Engineer: The target is a pyridoxamine 5'-phosphate oxidase family protein from the Bacillus cereus group.

Target sequence: MDLNYVFSESLEMANRSTVTMLGSVDEGKFPNIKAVLKLESQGIKKFWFNTNTSSKRIQQYKDNPKACLYFLESEKYVGLMLIGNMEIIKDRELKAKLWRSSFEEYYPMGIDDPEYSILCFTSLKGKYYDGTKNIDFSFDI

Starting minibinder: NNAELIARAKNFIKQLQKLLKEPDVDIELAKMYLFAAEYLLKEGKKRIGSLTPEQKETVESLSKTADKLRKEVERKKKEQQ

Analyst: All structures and binding effects here are computed, not measured, and may be mistaken.

Engineer: The first round pairs N11R with E28P. The binder's Asn11 has no steady contact, while its Glu28 makes a salt bridge with the target's Lys45 and rests on Phe139. What happens?

Analyst: A large predicted gain, so both substitutions stay. Arg11 forms a salt bridge with the target's Glu12. Pro28 keeps Phe139, and the binder's Met32 adds the target's Phe137 and Ile141, though the bridges to Lys45 disappear. The new charge pair and altered packing may both help.

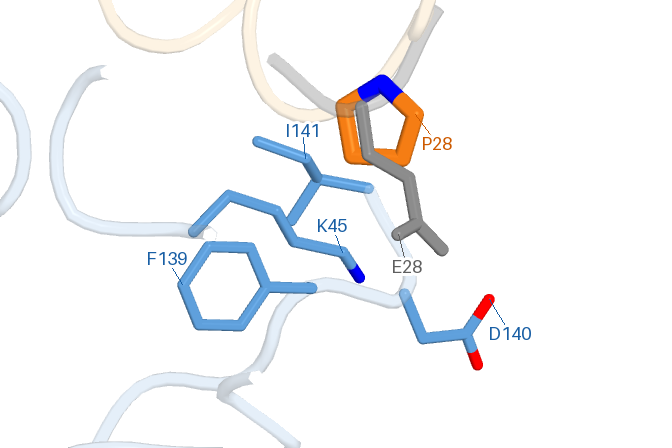
E28P near the target's Lys45, Phe139 and Ile141, with the old side chain gray, the new one orange and target residues blue. These views use one predicted model apiece and draw its polar contacts as dashes; only those that persist from model to model count as bonds in the text.

Engineer: What about F12Y? Phe12, on the binder's first helix, lies against the target's Ser8 and Leu11.

Analyst: It comes out far behind the best design so far in the prediction. Tyr12 hydrogen-bonds to the target's Ser8 and Glu12, but the binder's Met32 loses Phe137 and Ile141. Accommodating the hydroxyl may disturb packing elsewhere.

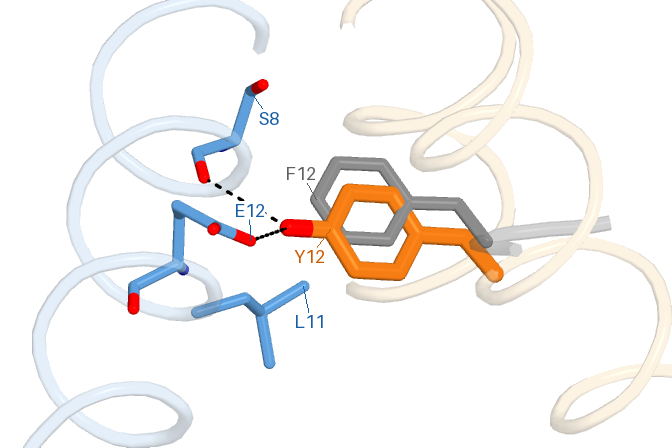
F12Y beside the target's Ser8, Leu11 and Glu12.

Engineer: And R8L with L19R? The binder's Arg8 hydrogen-bonds to the target's Ser8, pairs with Glu9 and lies against Glu12, near the like-charged Arg16. Its Leu19 grazes the target's Gln42.

Analyst: The pair is far inferior by the score, with no reliable binding pose. Removing a positive charge beside the glutamates could be responsible, but Arg19 may contribute.

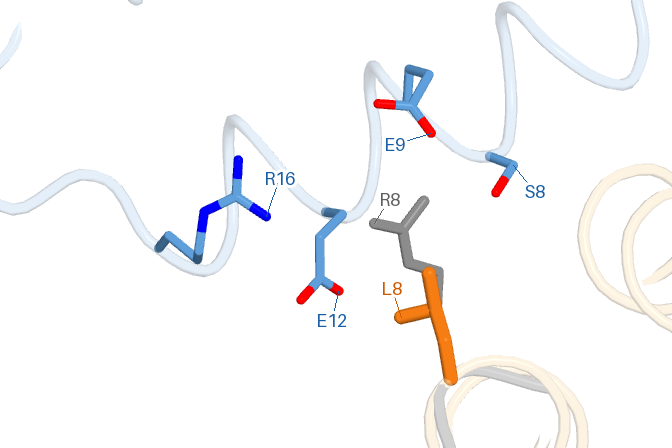
R8L overlaid on the earlier pose, near the target's Glu9 and Glu12.

Engineer: How does I6V fare? Ile6, in the binder's first helix, has no steady target contact.

Analyst: It outperforms in silico and joins the best design so far. Val6 makes no steady contact either, so the interface doesn't explain this.

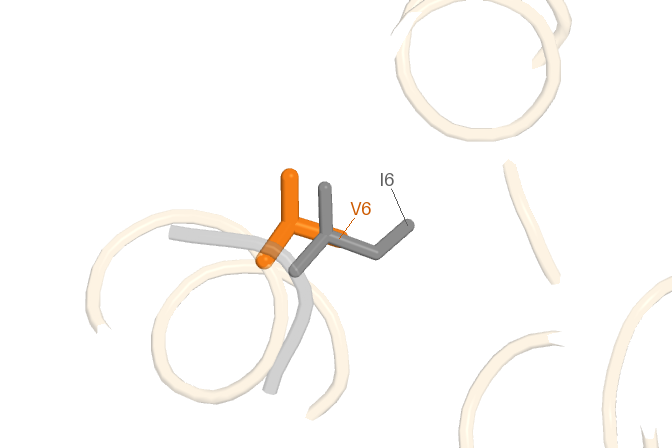
I6V, with no target residue near enough to draw.

Engineer: Next come P28M and K31F, on the binder's second helix. Pro28 touches the target's Phe139, and Lys31 lies along Ile141, hydrogen-bonding to its backbone.

Analyst: That gives a predicted loss. Met28 reaches both Phe139 and Ile141, but Phe31 holds nothing steadily and the binder's Met32 lets go of Ile141. A phenyl ring cannot replace lysine's hydrogen bond, which may be part of the cost.

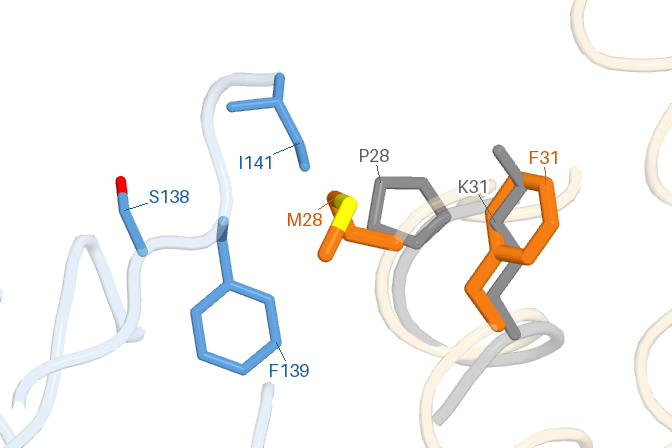
P28M and K31F by the target's Phe139 and Ile141.

Engineer: What does F12H do to the binder ring that sits on the target's Ser8 and Leu11?

Analyst: It underperforms heavily in silico. His12 keeps only Leu11, suggesting that with these neighbors the smaller, more polar ring covers the target's helix less well.

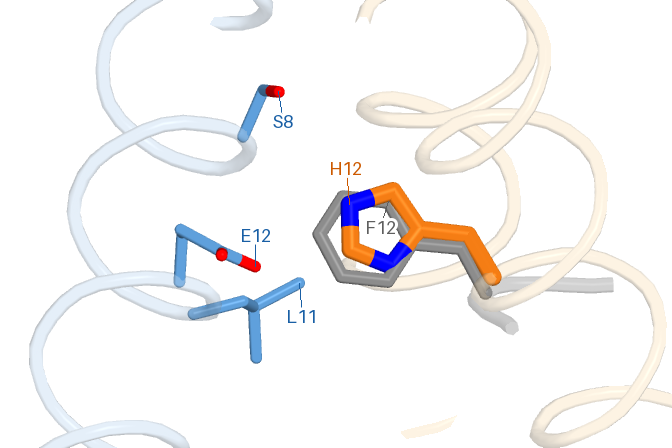
F12H with the target's Ser8, Leu11 and Glu12.

Engineer: And L29I? The binder's Leu29 nestles against the target's Gln42 and Gly43.

Analyst: A large predicted loss. Ile29 trades Gly43 for Lys45, and the binder's Pro28 leaves the target's Phe139. Branching nearer the backbone probably changes how the helix seats.

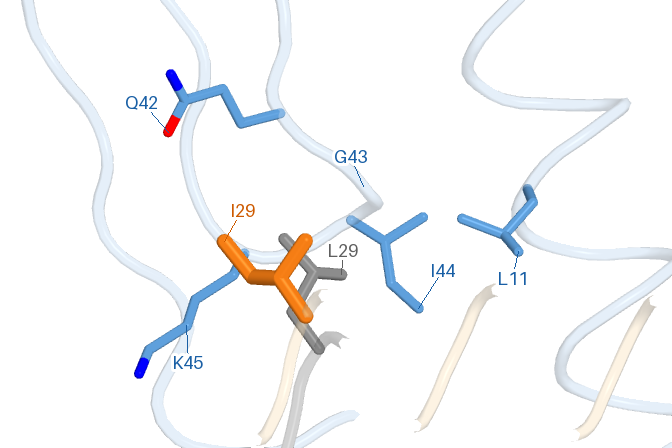
L29I near the target's Gln42, Gly43 and Lys45.

Engineer: Suppose F12D accompanies M32I. The binder's Phe12 covers the target's Ser8 and Leu11, while its Met32 sits among Phe7, Ile44, Phe137, Phe139 and Ile141.

Analyst: That design comes out well behind in the prediction. Asp12 hardly reaches Leu11, and Ile32 picks up Leu11 but drops Phe137 and Ile141. Both plausibly weaken hydrophobic packing.

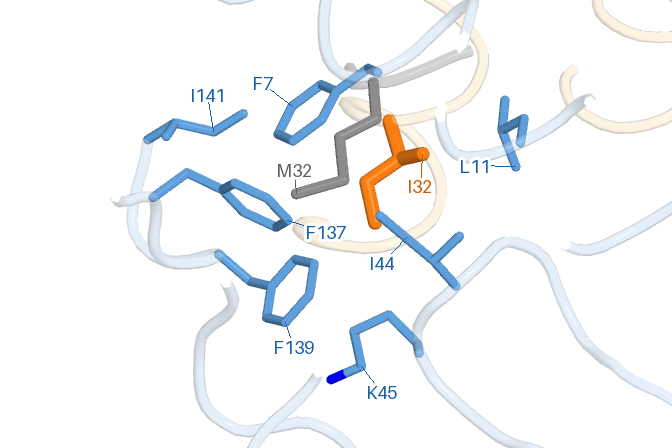
M32I among the target's Phe7, Leu11, Phe137 and Phe139.

Engineer: What about M32I alone, in that same hydrophobic cluster on the target?

Analyst: By the score it is far inferior, so it suffices for a loss. Ile32 retains most partners and adds Leu11, but misses Phe137. Methionine's longer, flexible chain probably reaches deeper.

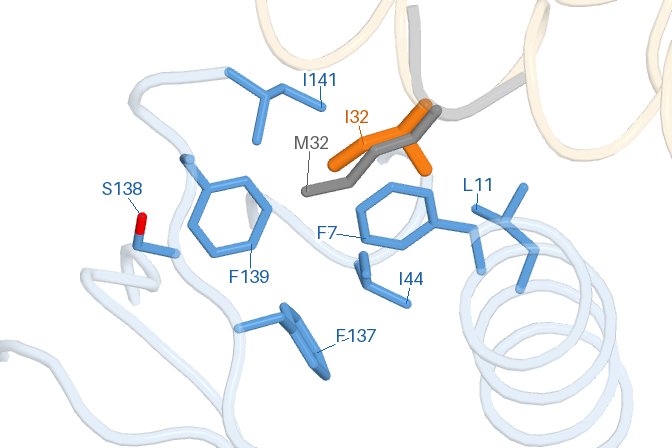
M32I by the target's Phe7, Ile44 and Phe137.

Engineer: Now A36E with Y39F? The binder's Ala36 faces the target's Phe7 and Ser8, and its Tyr39 rests on Asp2, Asn4 and Tyr5.

Analyst: The predicted loss is large, and no dependable pose emerges. Glutamate may force bulk and charge into a tight spot, though the missing tyrosine hydroxyl could also matter.

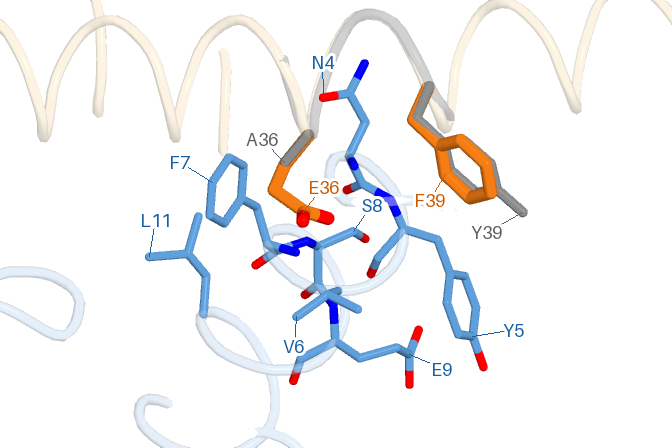
A36E and Y39F overlaid on the earlier pose, near the target's Asn4, Tyr5, Phe7 and Ser8.

Engineer: How about R8K with Y39L? The binder's Arg8 engages the target's Ser8, Glu9 and Glu12, and its Tyr39 covers Asp2, Asn4 and Tyr5.

Analyst: Together they badly underperform in silico, leaving the pose uncertain. Lysine preserves the charge, so the lost aromatic ring is a suspect, but this round cannot separate them.

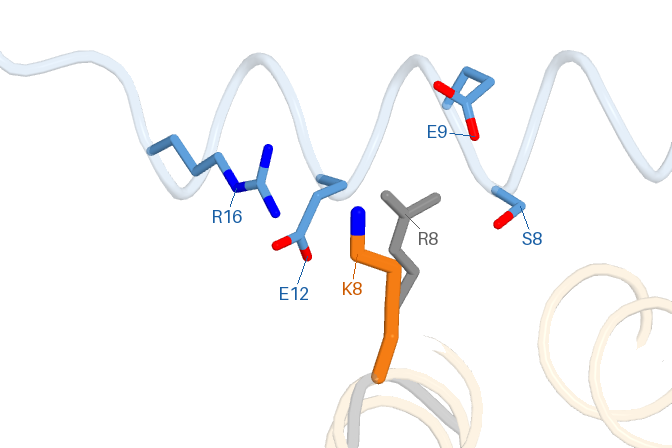
R8K overlaid on the earlier pose, beside the target's Ser8, Glu9 and Glu12.

Engineer: And R8H by itself, where the binder's arginine bridges to the target's Glu9 and Glu12?

Analyst: It comes out far behind in the prediction, without a trustworthy pose. Histidine is shorter and mostly neutral, so it likely cannot sustain those salt bridges.

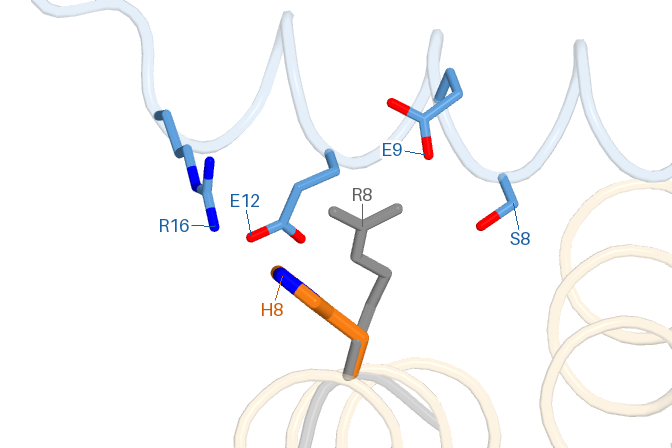
R8H overlaid on the earlier pose, near the target's Glu9 and Glu12.

Engineer: What does A36L do? The binder's Ala36 sits against the target's Phe7 and Ser8.

Analyst: It brings a large predicted loss, and the model finds no convincing placement. Leucine is uncharged, so size alone seems enough to spoil this close approach between helices.

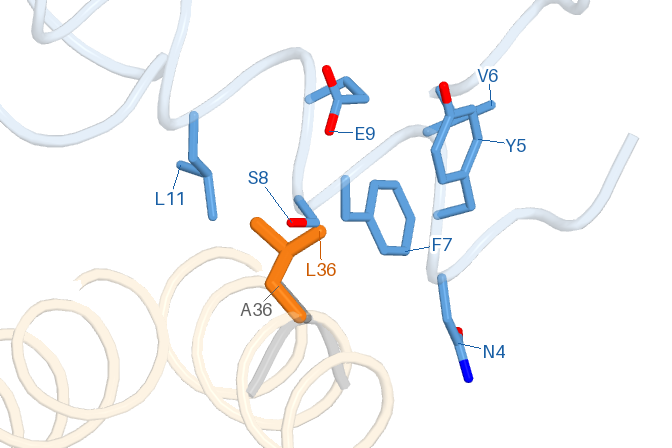
A36L overlaid on the earlier pose, by the target's Phe7 and Ser8.

Engineer: Consider R8M with M32I. The binder's Arg8 pairs with the target's Glu9 and Glu12, and its Met32 fills the cluster around Phe7 and Phe137.

Analyst: This is much inferior by the score, and the pose is unresolved. M32I alone still had a defined pose, so losing the charge probably adds damage.

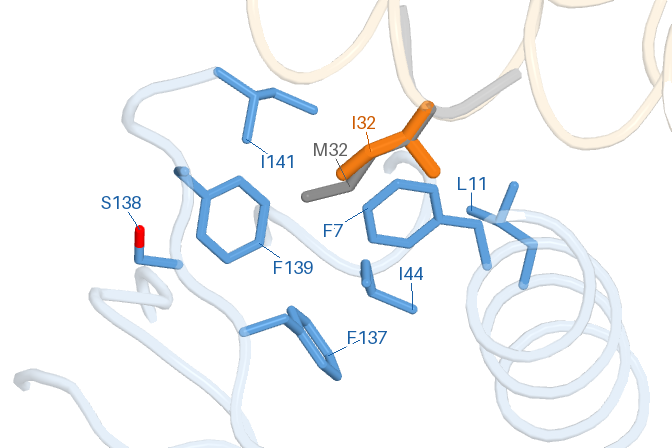
M32I overlaid on the earlier pose, among the target's Phe7, Phe137 and Phe139.

Engineer: And Y33H? The binder's Tyr33 touches the target's Leu11 and Gly43, hydrogen-bonding to the glycine's backbone.

Analyst: It underperforms in silico. His33 keeps Leu11 but seems too short to reach Gly43, and the binder's Lys31 loses its hydrogen bond to the target's Ile141.

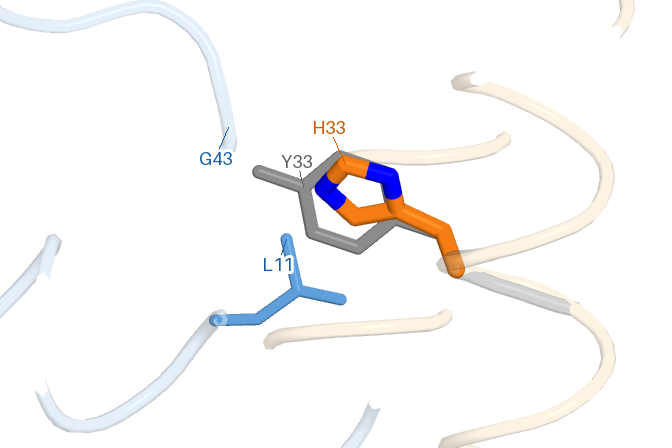
Y33H with the target's Leu11 and Gly43.

Engineer: What of F35W with Y39H? The binder's Phe35 leans on the target's Asn4 and Phe7, and its Tyr39 on Asp2, Asn4 and Tyr5.

Analyst: The prediction puts them far behind. Trp35 adds Ile141, while His39 gives up Asp2. Tryptophan may crowd the site, or histidine may cover too little.

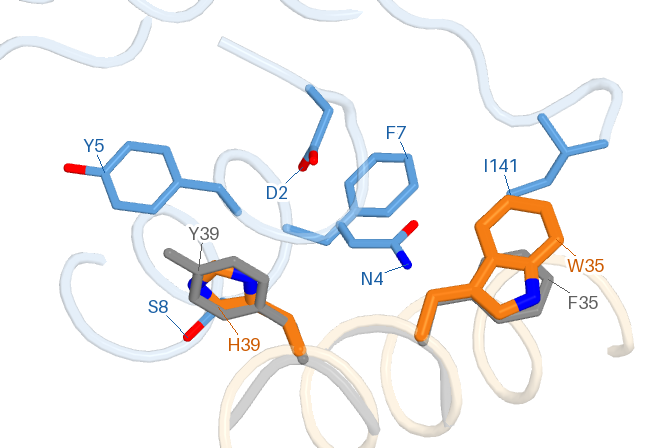
F35W and Y39H around the target's Asp2, Asn4, Tyr5 and Phe7.

Engineer: And Y33L with F35N? These binder rings meet the target's Leu11 and Gly43, and its Asn4 and Phe7, respectively.

Analyst: They produce a large predicted loss. Leu33 holds only Leu11, Asn35 merely brushes Asn4, and the binder's Lys31 and Met32 lose contacts with the target's Ile141. Removing both rings likely leaves the interface underpacked.

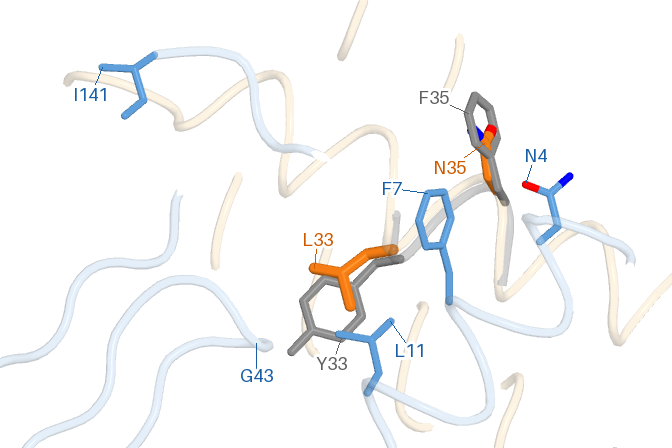
Y33L and F35N near the target's Asn4, Phe7, Leu11 and Gly43.

Engineer: What happens when R8K and F12H are combined? The binder's Arg8 engages the target's Ser8, Glu9 and Glu12, close to Arg16, and its Phe12 touches Ser8 and Leu11.

Analyst: The pair comes out ahead in the prediction and is kept. Lys8 retains the Glu9 salt bridge and rests on Glu12, clear of Arg16. His12 takes over hydrogen-bonding to Ser8 and lies against Leu11 and Glu12. Since F12H alone lost, the substitutions appear coupled, perhaps because lysine leaves Ser8 available to histidine.

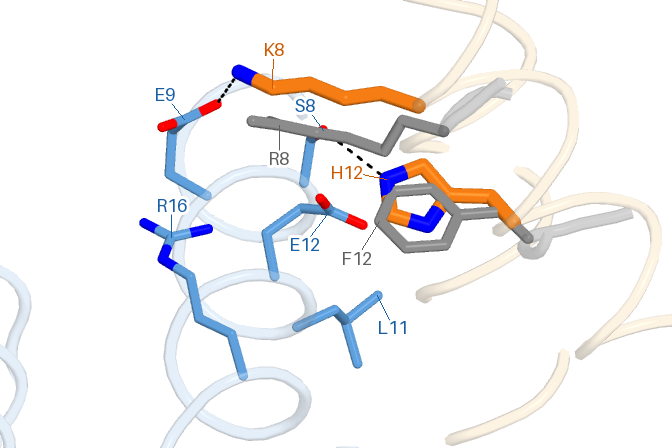
R8K and F12H facing the target's Ser8, Glu9, Leu11 and Glu12.

Engineer: From there, how do K8I and L29F fare? The binder's Lys8 meets the target's Glu9 and Glu12, and its Leu29 touches Gln42 and Gly43.

Analyst: They are far inferior by the score, with no credible pose. Isoleucine cannot form the salt bridge, and phenylalanine may crowd the target's loop. Either could be responsible.

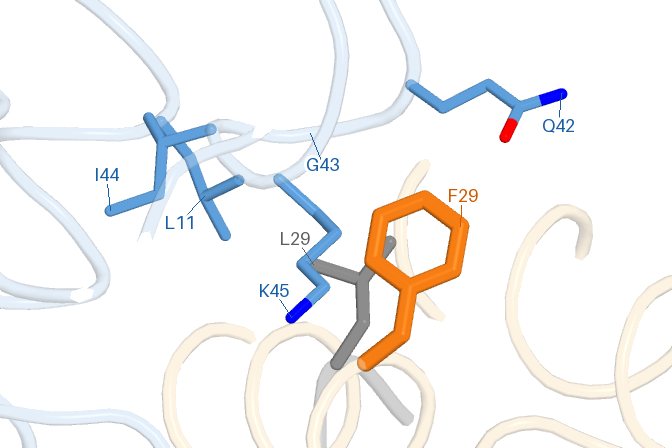
L29F overlaid on the earlier pose, near the target's Gln42 and Gly43.

Engineer: Which design is best overall?

Analyst: The one carrying I6V, R8K, N11R, F12H and E28P. It has a confidently modelled interface and represents a large predicted gain over the start.

Final sequence: NNAELVAKAKRHIKQLQKLLKEPDVDIPLAKMYLFAAEYLLKEGKKRIGSLTPEQKETVESLSKTADKLRKEVERKKKEQQ

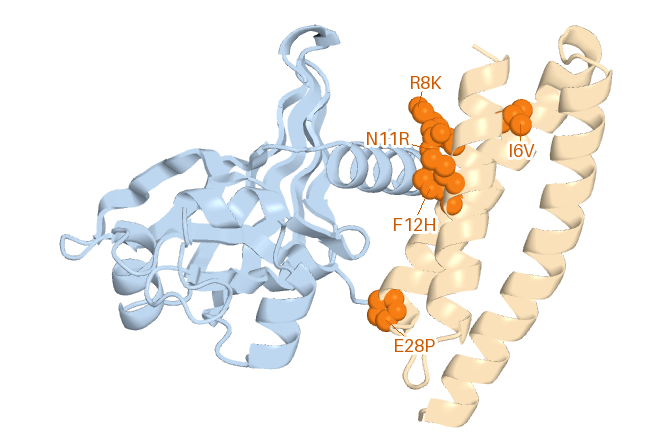
The final complex, with the target pale blue, the binder pale orange and the changed side chains as orange spheres.

Engineer: So what does this target want from a binder?

Analyst: On the binder's first helix, the predictions favor positive side chains at positions 8 and 11, facing the target's Glu9 and Glu12. Position 12 suits a ring over the target's Ser8 and Leu11: phenylalanine alongside Arg8 or, better, histidine alongside Lys8.

On the second helix, they favor flexible Met32 in the target's hydrophobic cluster, small Ala36 against Phe7 and Ser8, and Leu29 and Tyr33 by Gly43. The binder's Pro28, Lys31, Phe35 and Tyr39 also look worth keeping, though they were only changed in pairs.

They argue against an uncharged residue at binder position 8, tyrosine at 12, isoleucine at 29 or 32, shorter side chains at 33, and bulk at 36.